A phenylalanine on a strand of the target, a lipoyl-binding domain-containing protein from Fusobacterium, is the landmark of this site: both a strand and the helix of the 79-residue starting minibinder rest against it. All structures and binding outcomes here come from computation, and none has been measured.

Target sequence: MKDDMQNIEELMKILQEKKLTEILFETSDIKITIKADPIQENKPVENKSKKENKQIEKKVDENHKDILSEHVGRYRFIKPDGTPIVSIGQEIKAGEELGNVIAVGVSLPVVAKFSGKVEDIYVKDGDPVDYGKALIKVRIS

Starting binder: GEEDRSPVYIMVRLGDYPNLGLGVRFDARTGEPLLIERYRAPSARPDDPAELERFIDAQERQFDKAVEIFDRLVRRRRQ

Each candidate makes one or two swaps in the baseline, the best binder up to that point.

In the P18Y/E53Q candidate, predicted recognition of the target is far poorer than in the baseline. Binder Pro18 only grazes target Thr21 and Ile39, while Glu53 on the binder's helix forms a salt bridge with target Arg74. Losing that charge may matter, but the candidate has no reliable pose and the two swaps cannot be separated.

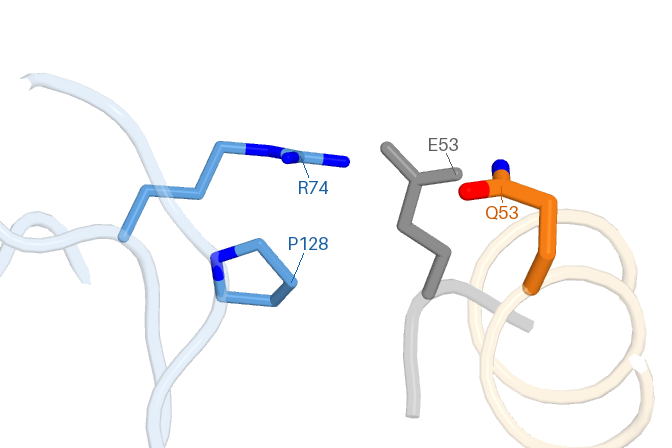
E53Q laid onto the baseline pose near target Arg74 and Pro128, with the old side chain gray, the new one orange and target residues blue. Each close-up shows one of several predicted models, with close polar atoms joined by dashes; a bond that most other predictions lack is treated as absent in the text.

N19S with Y39E on the target: probable impairment, and a large one. Neither Asn19, in a binder loop, nor Tyr39, on its third strand, holds a steady target contact, and the candidate cannot be placed with confidence. The contacts do not explain the loss.

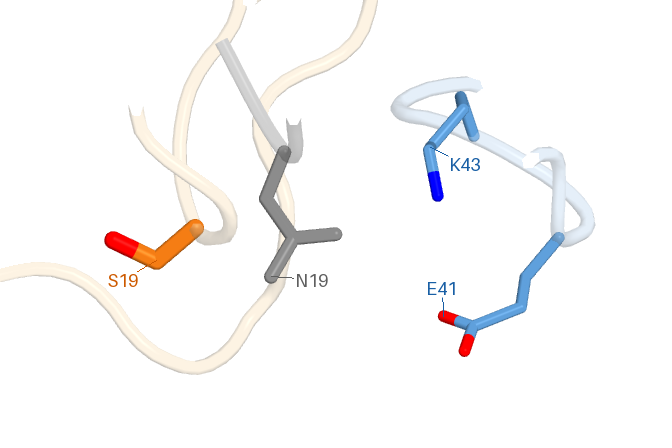
N19S laid onto the baseline pose, with target Glu41 and Lys43.

Modelled engagement of the target by the I36P candidate wanes sharply. Ile36, on the binder's third strand, lies against target Val104, and no dependable pose emerges with proline. Proline lacks a backbone NH and suits strands poorly, so it may disturb the sheet as well as the hydrophobic contact.

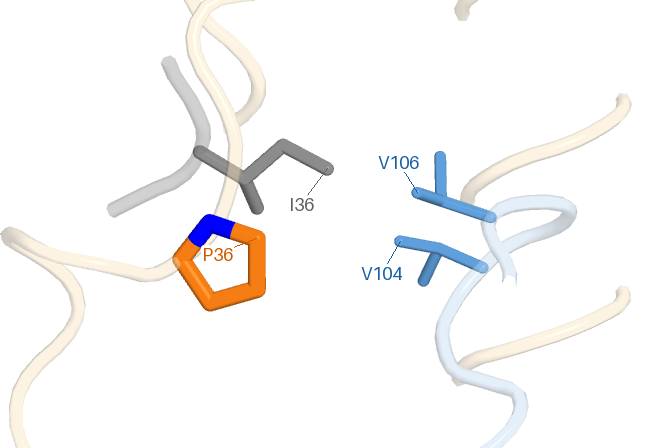
I36P laid onto the baseline pose, with target Val104 and Val106.

The L14V candidate's affinity is estimated to be lower than the baseline's. Leu14 ends the binder's first strand and only brushes target Lys19, Leu20 and Thr21. The shorter, branched valine might alter the binder's own packing, but its pose is too uncertain to say.

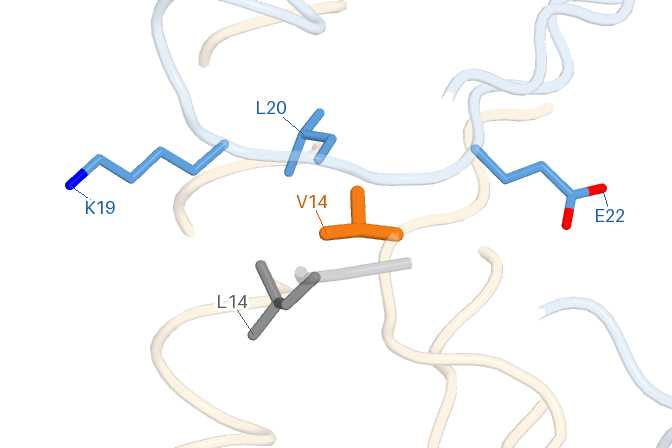
L14V laid onto the baseline pose, with target Lys19, Leu20 and Glu22.

K65I is predicted to make the binder grip the target better. At this helix position, both lysine and isoleucine sit against target Lys18 and Leu20. Isoleucine plausibly gives the leucine a better hydrophobic partner while removing a positive charge beside the target's lysine. K65I enters the baseline.

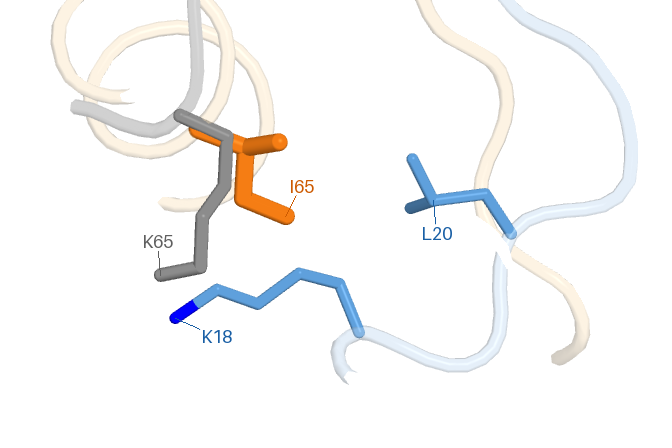
K65I beside target Lys18 and Leu20.

Computed binding verdict for M11Y with G15R: steady. Like methionine, binder Tyr11 covers target Glu22 and Leu24 and pairs with the Leu24 backbone. In the following binder loop, Arg15 keeps glycine's backbone hydrogen bond to target Lys19 and adds packing against Lys19 and Thr21. Neither swap is kept.

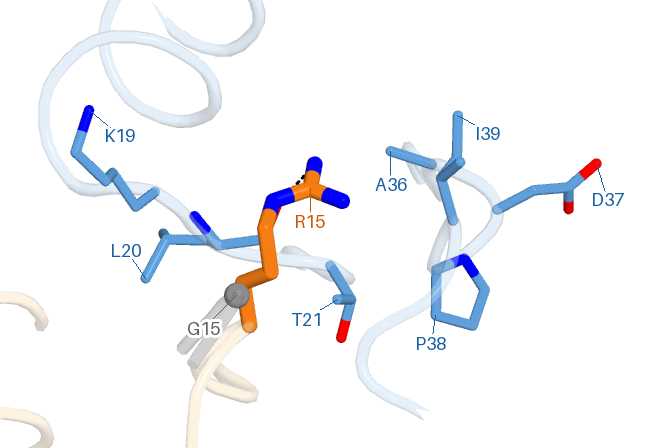
G15R with target Lys19, Leu20, Thr21 and Ala36 to Ile39.

In the F55L candidate, predicted recognition about equals the baseline's. Phe55 on the binder's helix rests on target Val72, which the smaller leucine scarcely reaches. Binder Ile56 also leaves Val72, and binder Asp57 and Glu60 lose salt bridges to target Arg74, so these contacts appear dispensable. The baseline stands.

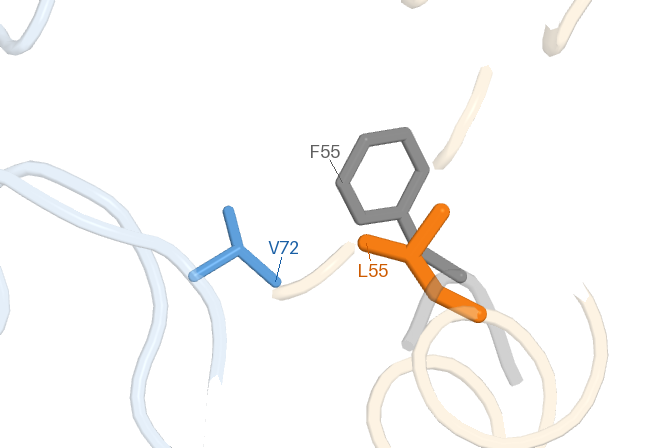
F55L beside target Val72.

G15R alone on the target: a probable wash. The arginine again leans on target Lys19 and Thr21 and preserves the backbone bond to Lys19. The added side-chain contact seems to bring no net benefit, and glycine stays.

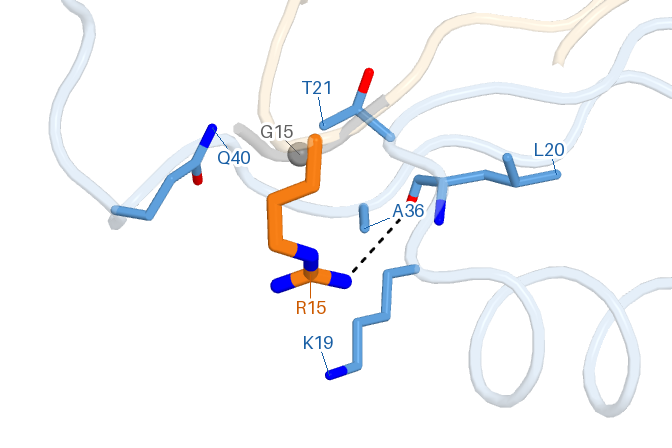
G15R with target Lys19, Leu20, Thr21, Ala36 and Gln40.

Modelled engagement by the D47P candidate persists essentially unchanged. Binder Asp47 has no steady target partner in this baseline, and proline just skims target Asp130. The loop seems to tolerate a rigid residue here, but the swap is not adopted.

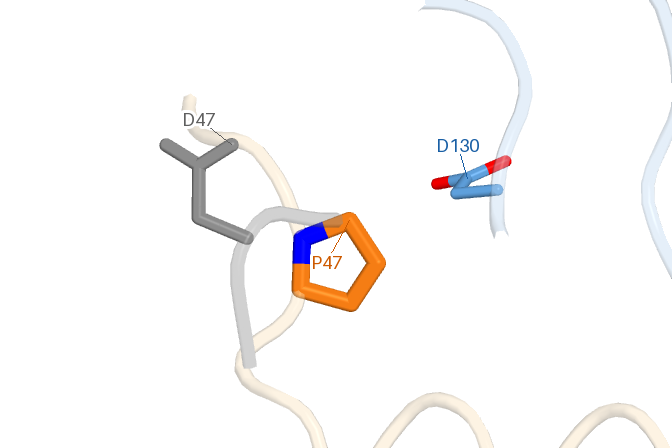
D47P near target Asp130, with the old binder laid onto the new pose.

The G15R/R38T candidate's affinity is estimated to be close to the baseline's. Binder Arg15 behaves as before, while position 38 on the third strand trades a faint contact with target Ala103 for faint ones with His71 and Val72. Binder Ile36 gains target Val106 and binder Arg40 bridges to target Asp130, but binder Ile56, Asp57 and Glu60 lose the same contacts as with F55L. The baseline holds.

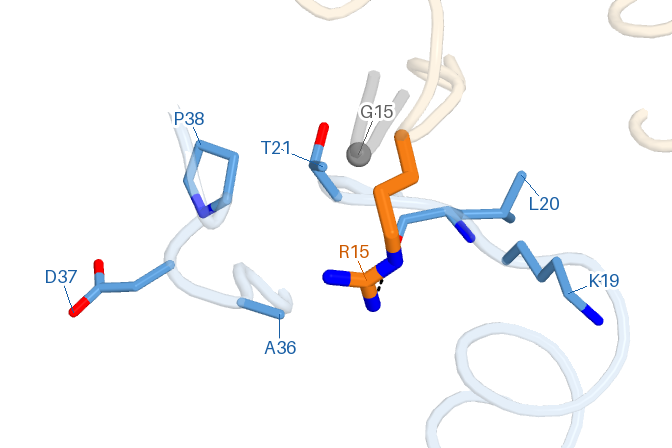
G15R with target Lys19, Leu20, Thr21 and Ala36 to Pro38.

Together, R38T and F55L are predicted to make the design bind better. The pose shifts, and binder Thr38 hydrogen-bonds to target His71 and meets Tyr131, while binder Leu55 only grazes target Val72 and Asp130. Binder Ile36 adds target Val106 and Leu108, and binder Arg40 bridges to Asp130, although binder Ile56, Asp57 and Glu60 again lose those contacts. Neither swap helped in its earlier setting, so the two smaller side chains may jointly allow a closer fit. Both carry forward.

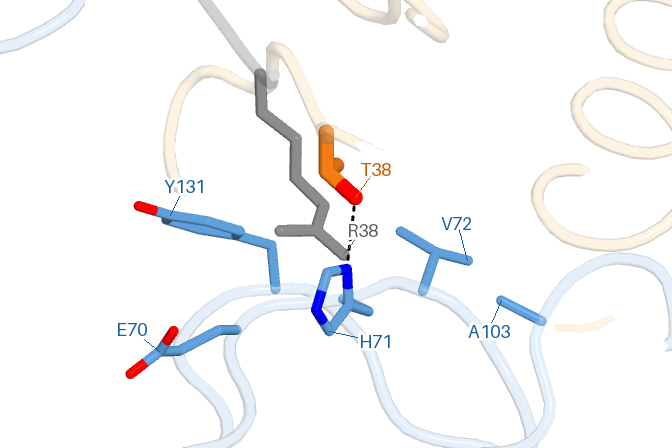
R38T among target Glu70, His71, Val72, Ala103 and Tyr131.

Computed binding verdict for P46T: improved. Pro46, in a binder loop, hardly reaches target Asp130, whereas Thr46 hydrogen-bonds to it through the backbone. Replacing proline frees an NH, a likely source of the gain. Elsewhere, binder Arg13, Pro18 and Leu22 gain packing on target Thr21, Pro38 and Val104 respectively, while binder Thr38 and Gln59 leave target Tyr131 and Val104. P46T joins the baseline.

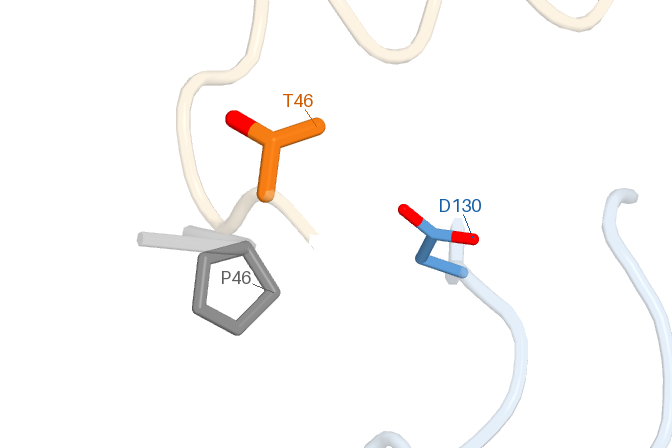
P46T beside target Asp130.

In the G15W/I56Y candidate, predicted recognition is far poorer than in the baseline. Binder Trp15 bonds to the backbone of target Thr21 and Glu22 instead of Lys19 and Ile39, and binder Met11 replaces Tyr9 opposite target Glu26, suggesting that the strand slips by two residues. On the binder's helix, Tyr56 keeps target Gly73 and Arg74 but loses Pro128. Either bulky ring could be responsible, and both are dropped.

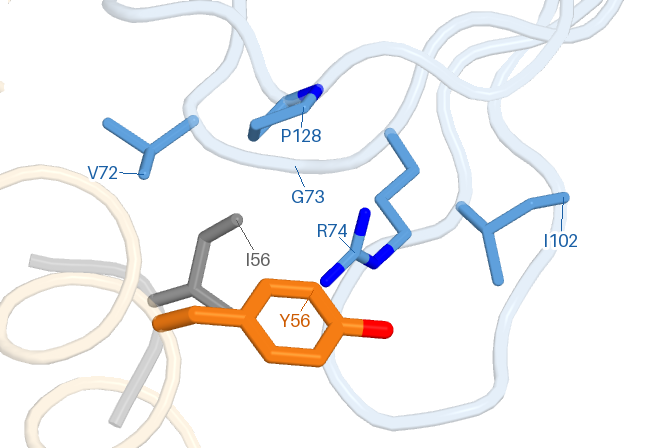
I56Y among target Val72, Gly73, Arg74, Ile102 and Pro128.

V8N with E68Y on the target: a probable wash. On the binder's first strand, Asn8 exchanges valine's packing against target Phe25 and Thr27 for a backbone bond with Glu26. On its helix, Tyr68 replaces a salt bridge to target Lys18 with packing against Ile14 and Lys18. The trades may balance, and neither is retained.

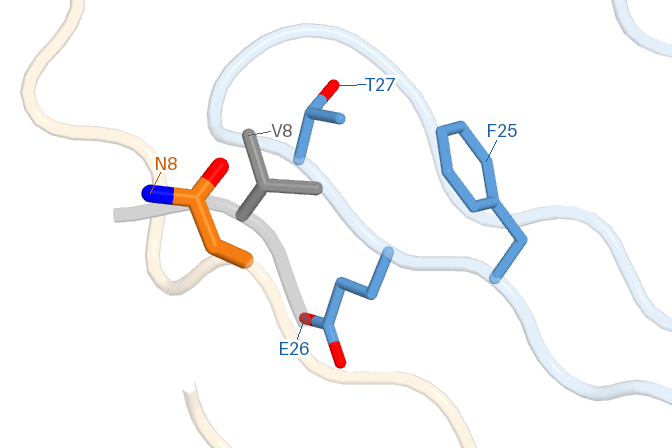
V8N beside target Phe25, Glu26 and Thr27.

Engagement by the L52I candidate is expected to remain about the same. From the binder's helix, either isomer covers target Pro128, Val129 and Asp130, so this patch seems indifferent to where the side chain branches. Leucine stays.

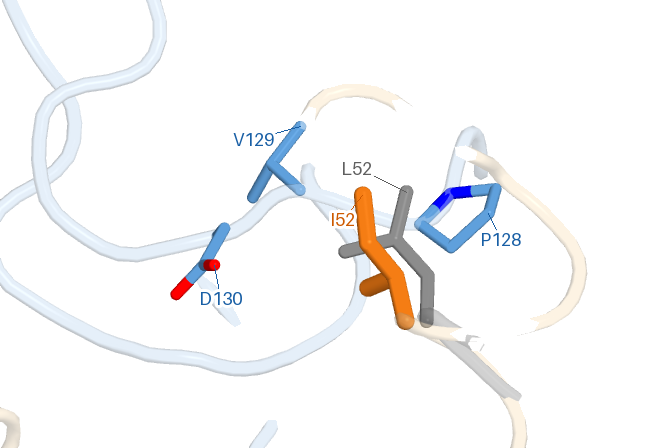
L52I against target Pro128, Val129 and Asp130.

The Y9F/R77Q candidate's estimated affinity is near the baseline's. Binder Phe9 still lies on target Leu24 and pairs with the Glu26 backbone, suggesting that the tyrosine hydroxyl is unnecessary. Near the end of the binder's helix, Gln77 hydrogen-bonds to target Asn7 as arginine does. Neither swap carries forward.

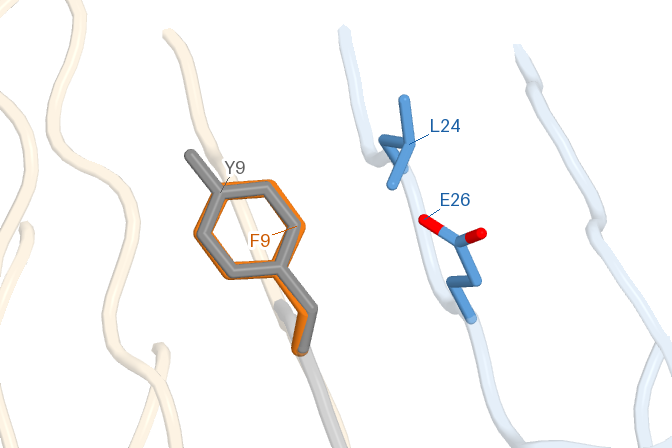
Y9F beside target Leu24 and Glu26.

L73T makes little predicted difference to binding. Threonine on the binder's helix retains leucine's contacts with target Asn7, Glu10 and Phe25 but falls short of Leu11, while binder Arg72 adds packing against Glu10. A smaller, more polar residue appears acceptable, though the baseline keeps leucine.

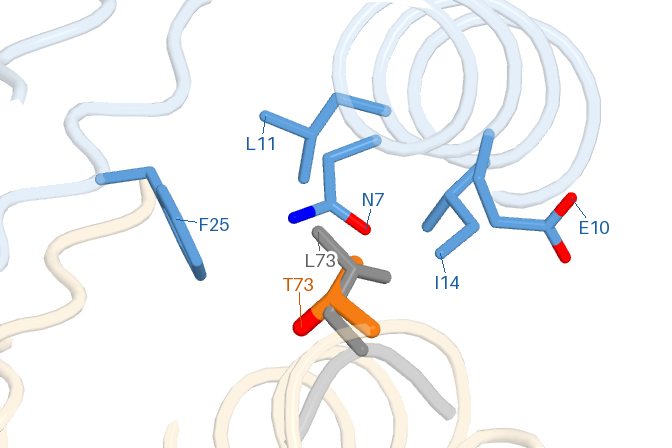
L73T among target Asn7, Glu10, Leu11, Ile14 and Phe25.

Computed binding verdict for I10A with I56Y: greatly worsened. On the binder's first strand, Ala10 gives up isoleucine's contact with target Phe25 and merely brushes Leu24. Binder Tyr56 moves off target Arg74 onto Val72, keeps Gly73 and Pro128, and hydrogen-bonds to the Gly73 backbone. Both candidates containing I56Y fare much worse, which makes it suspect, but the lost packing on Phe25 could also explain this result. The pair is discarded.

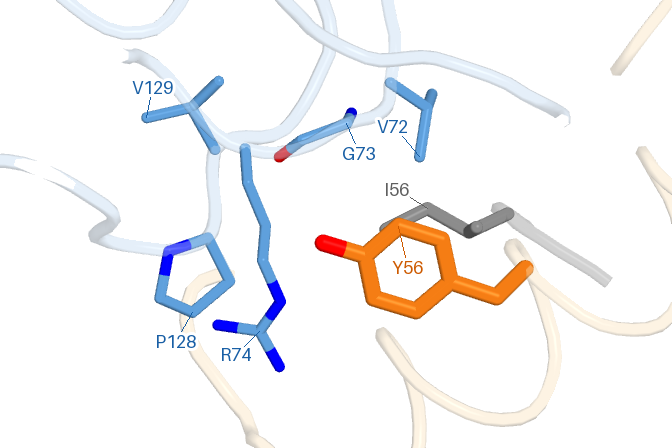
I56Y among target Val72, Gly73, Arg74, Pro128 and Val129.

In the S43W candidate, predicted recognition roughly matches the baseline's. Ser43, in a binder loop, has no lasting target contact, whereas tryptophan reaches target Glu46. Other contacts come and go: binder Thr38 regains target Tyr131, for instance, and binder Leu22 leaves target Val104. A large ring against a charged residue may offer little, and serine stays.

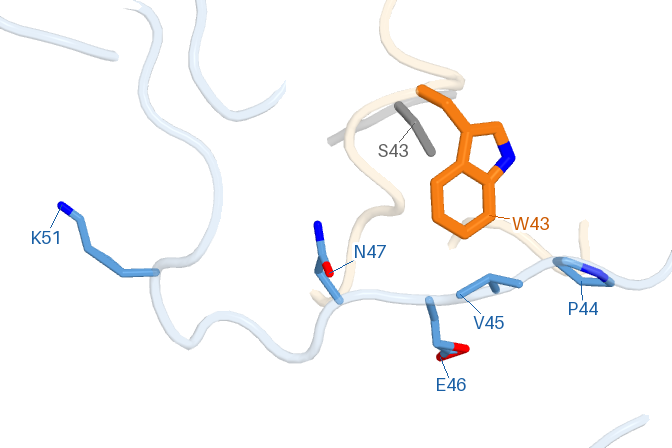
S43W with target Pro44, Val45, Glu46, Asn47 and Lys51.

The best design in the series combines R38T, P46T, F55L and K65I. It is predicted to bind far better than the start, with a confidently modelled interface.

Final binder: GEEDRSPVYIMVRLGDYPNLGLGVRFDARTGEPLLIETYRAPSARTDDPAELERLIDAQERQFDIAVEIFDRLVRRRRQ

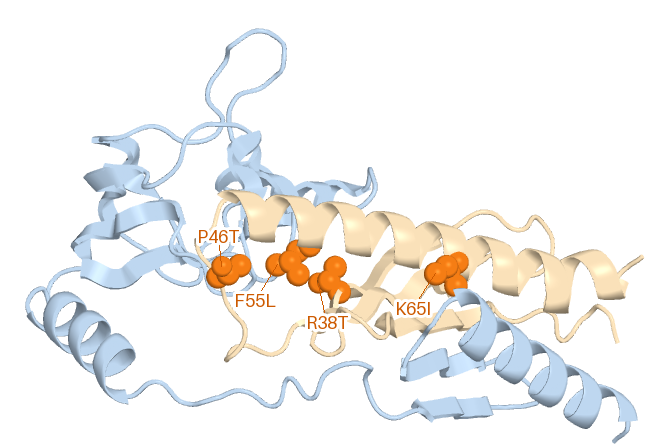
The final complex, with the target pale blue, the binder pale orange and side chains that differ from the start as orange spheres.

The predictions favor a binder whose first strand pairs with target Thr21 to Glu26 through the backbones of positions 9, 11 and 13. Hydrophobic binder residues Ile10, Ile69, Leu73 and Val74 gather around target Phe25, with threonine tolerated at 73. Binder position 65 does better as isoleucine than as lysine beside target Lys18 and Leu20.

Across the rest of the site, they favor binder Ile36 against target Val104, Val106 and Leu108, aliphatic side chains at binder positions 52 and 56 around target Pro128, and possibly an acid at 53 facing target Arg74. Binder Thr38 suits target His71 when accompanied by binder Leu55, and position 46 appears to want a backbone NH free for target Asp130.

The swaps to avoid are I36P and L14V, along with the pairs P18Y/E53Q, N19S/Y39E, G15W/I56Y and I10A/I56Y, whose individual effects remain unresolved. Extra peripheral contact, as from binder Arg15 or Trp43, brings no predicted gain by itself.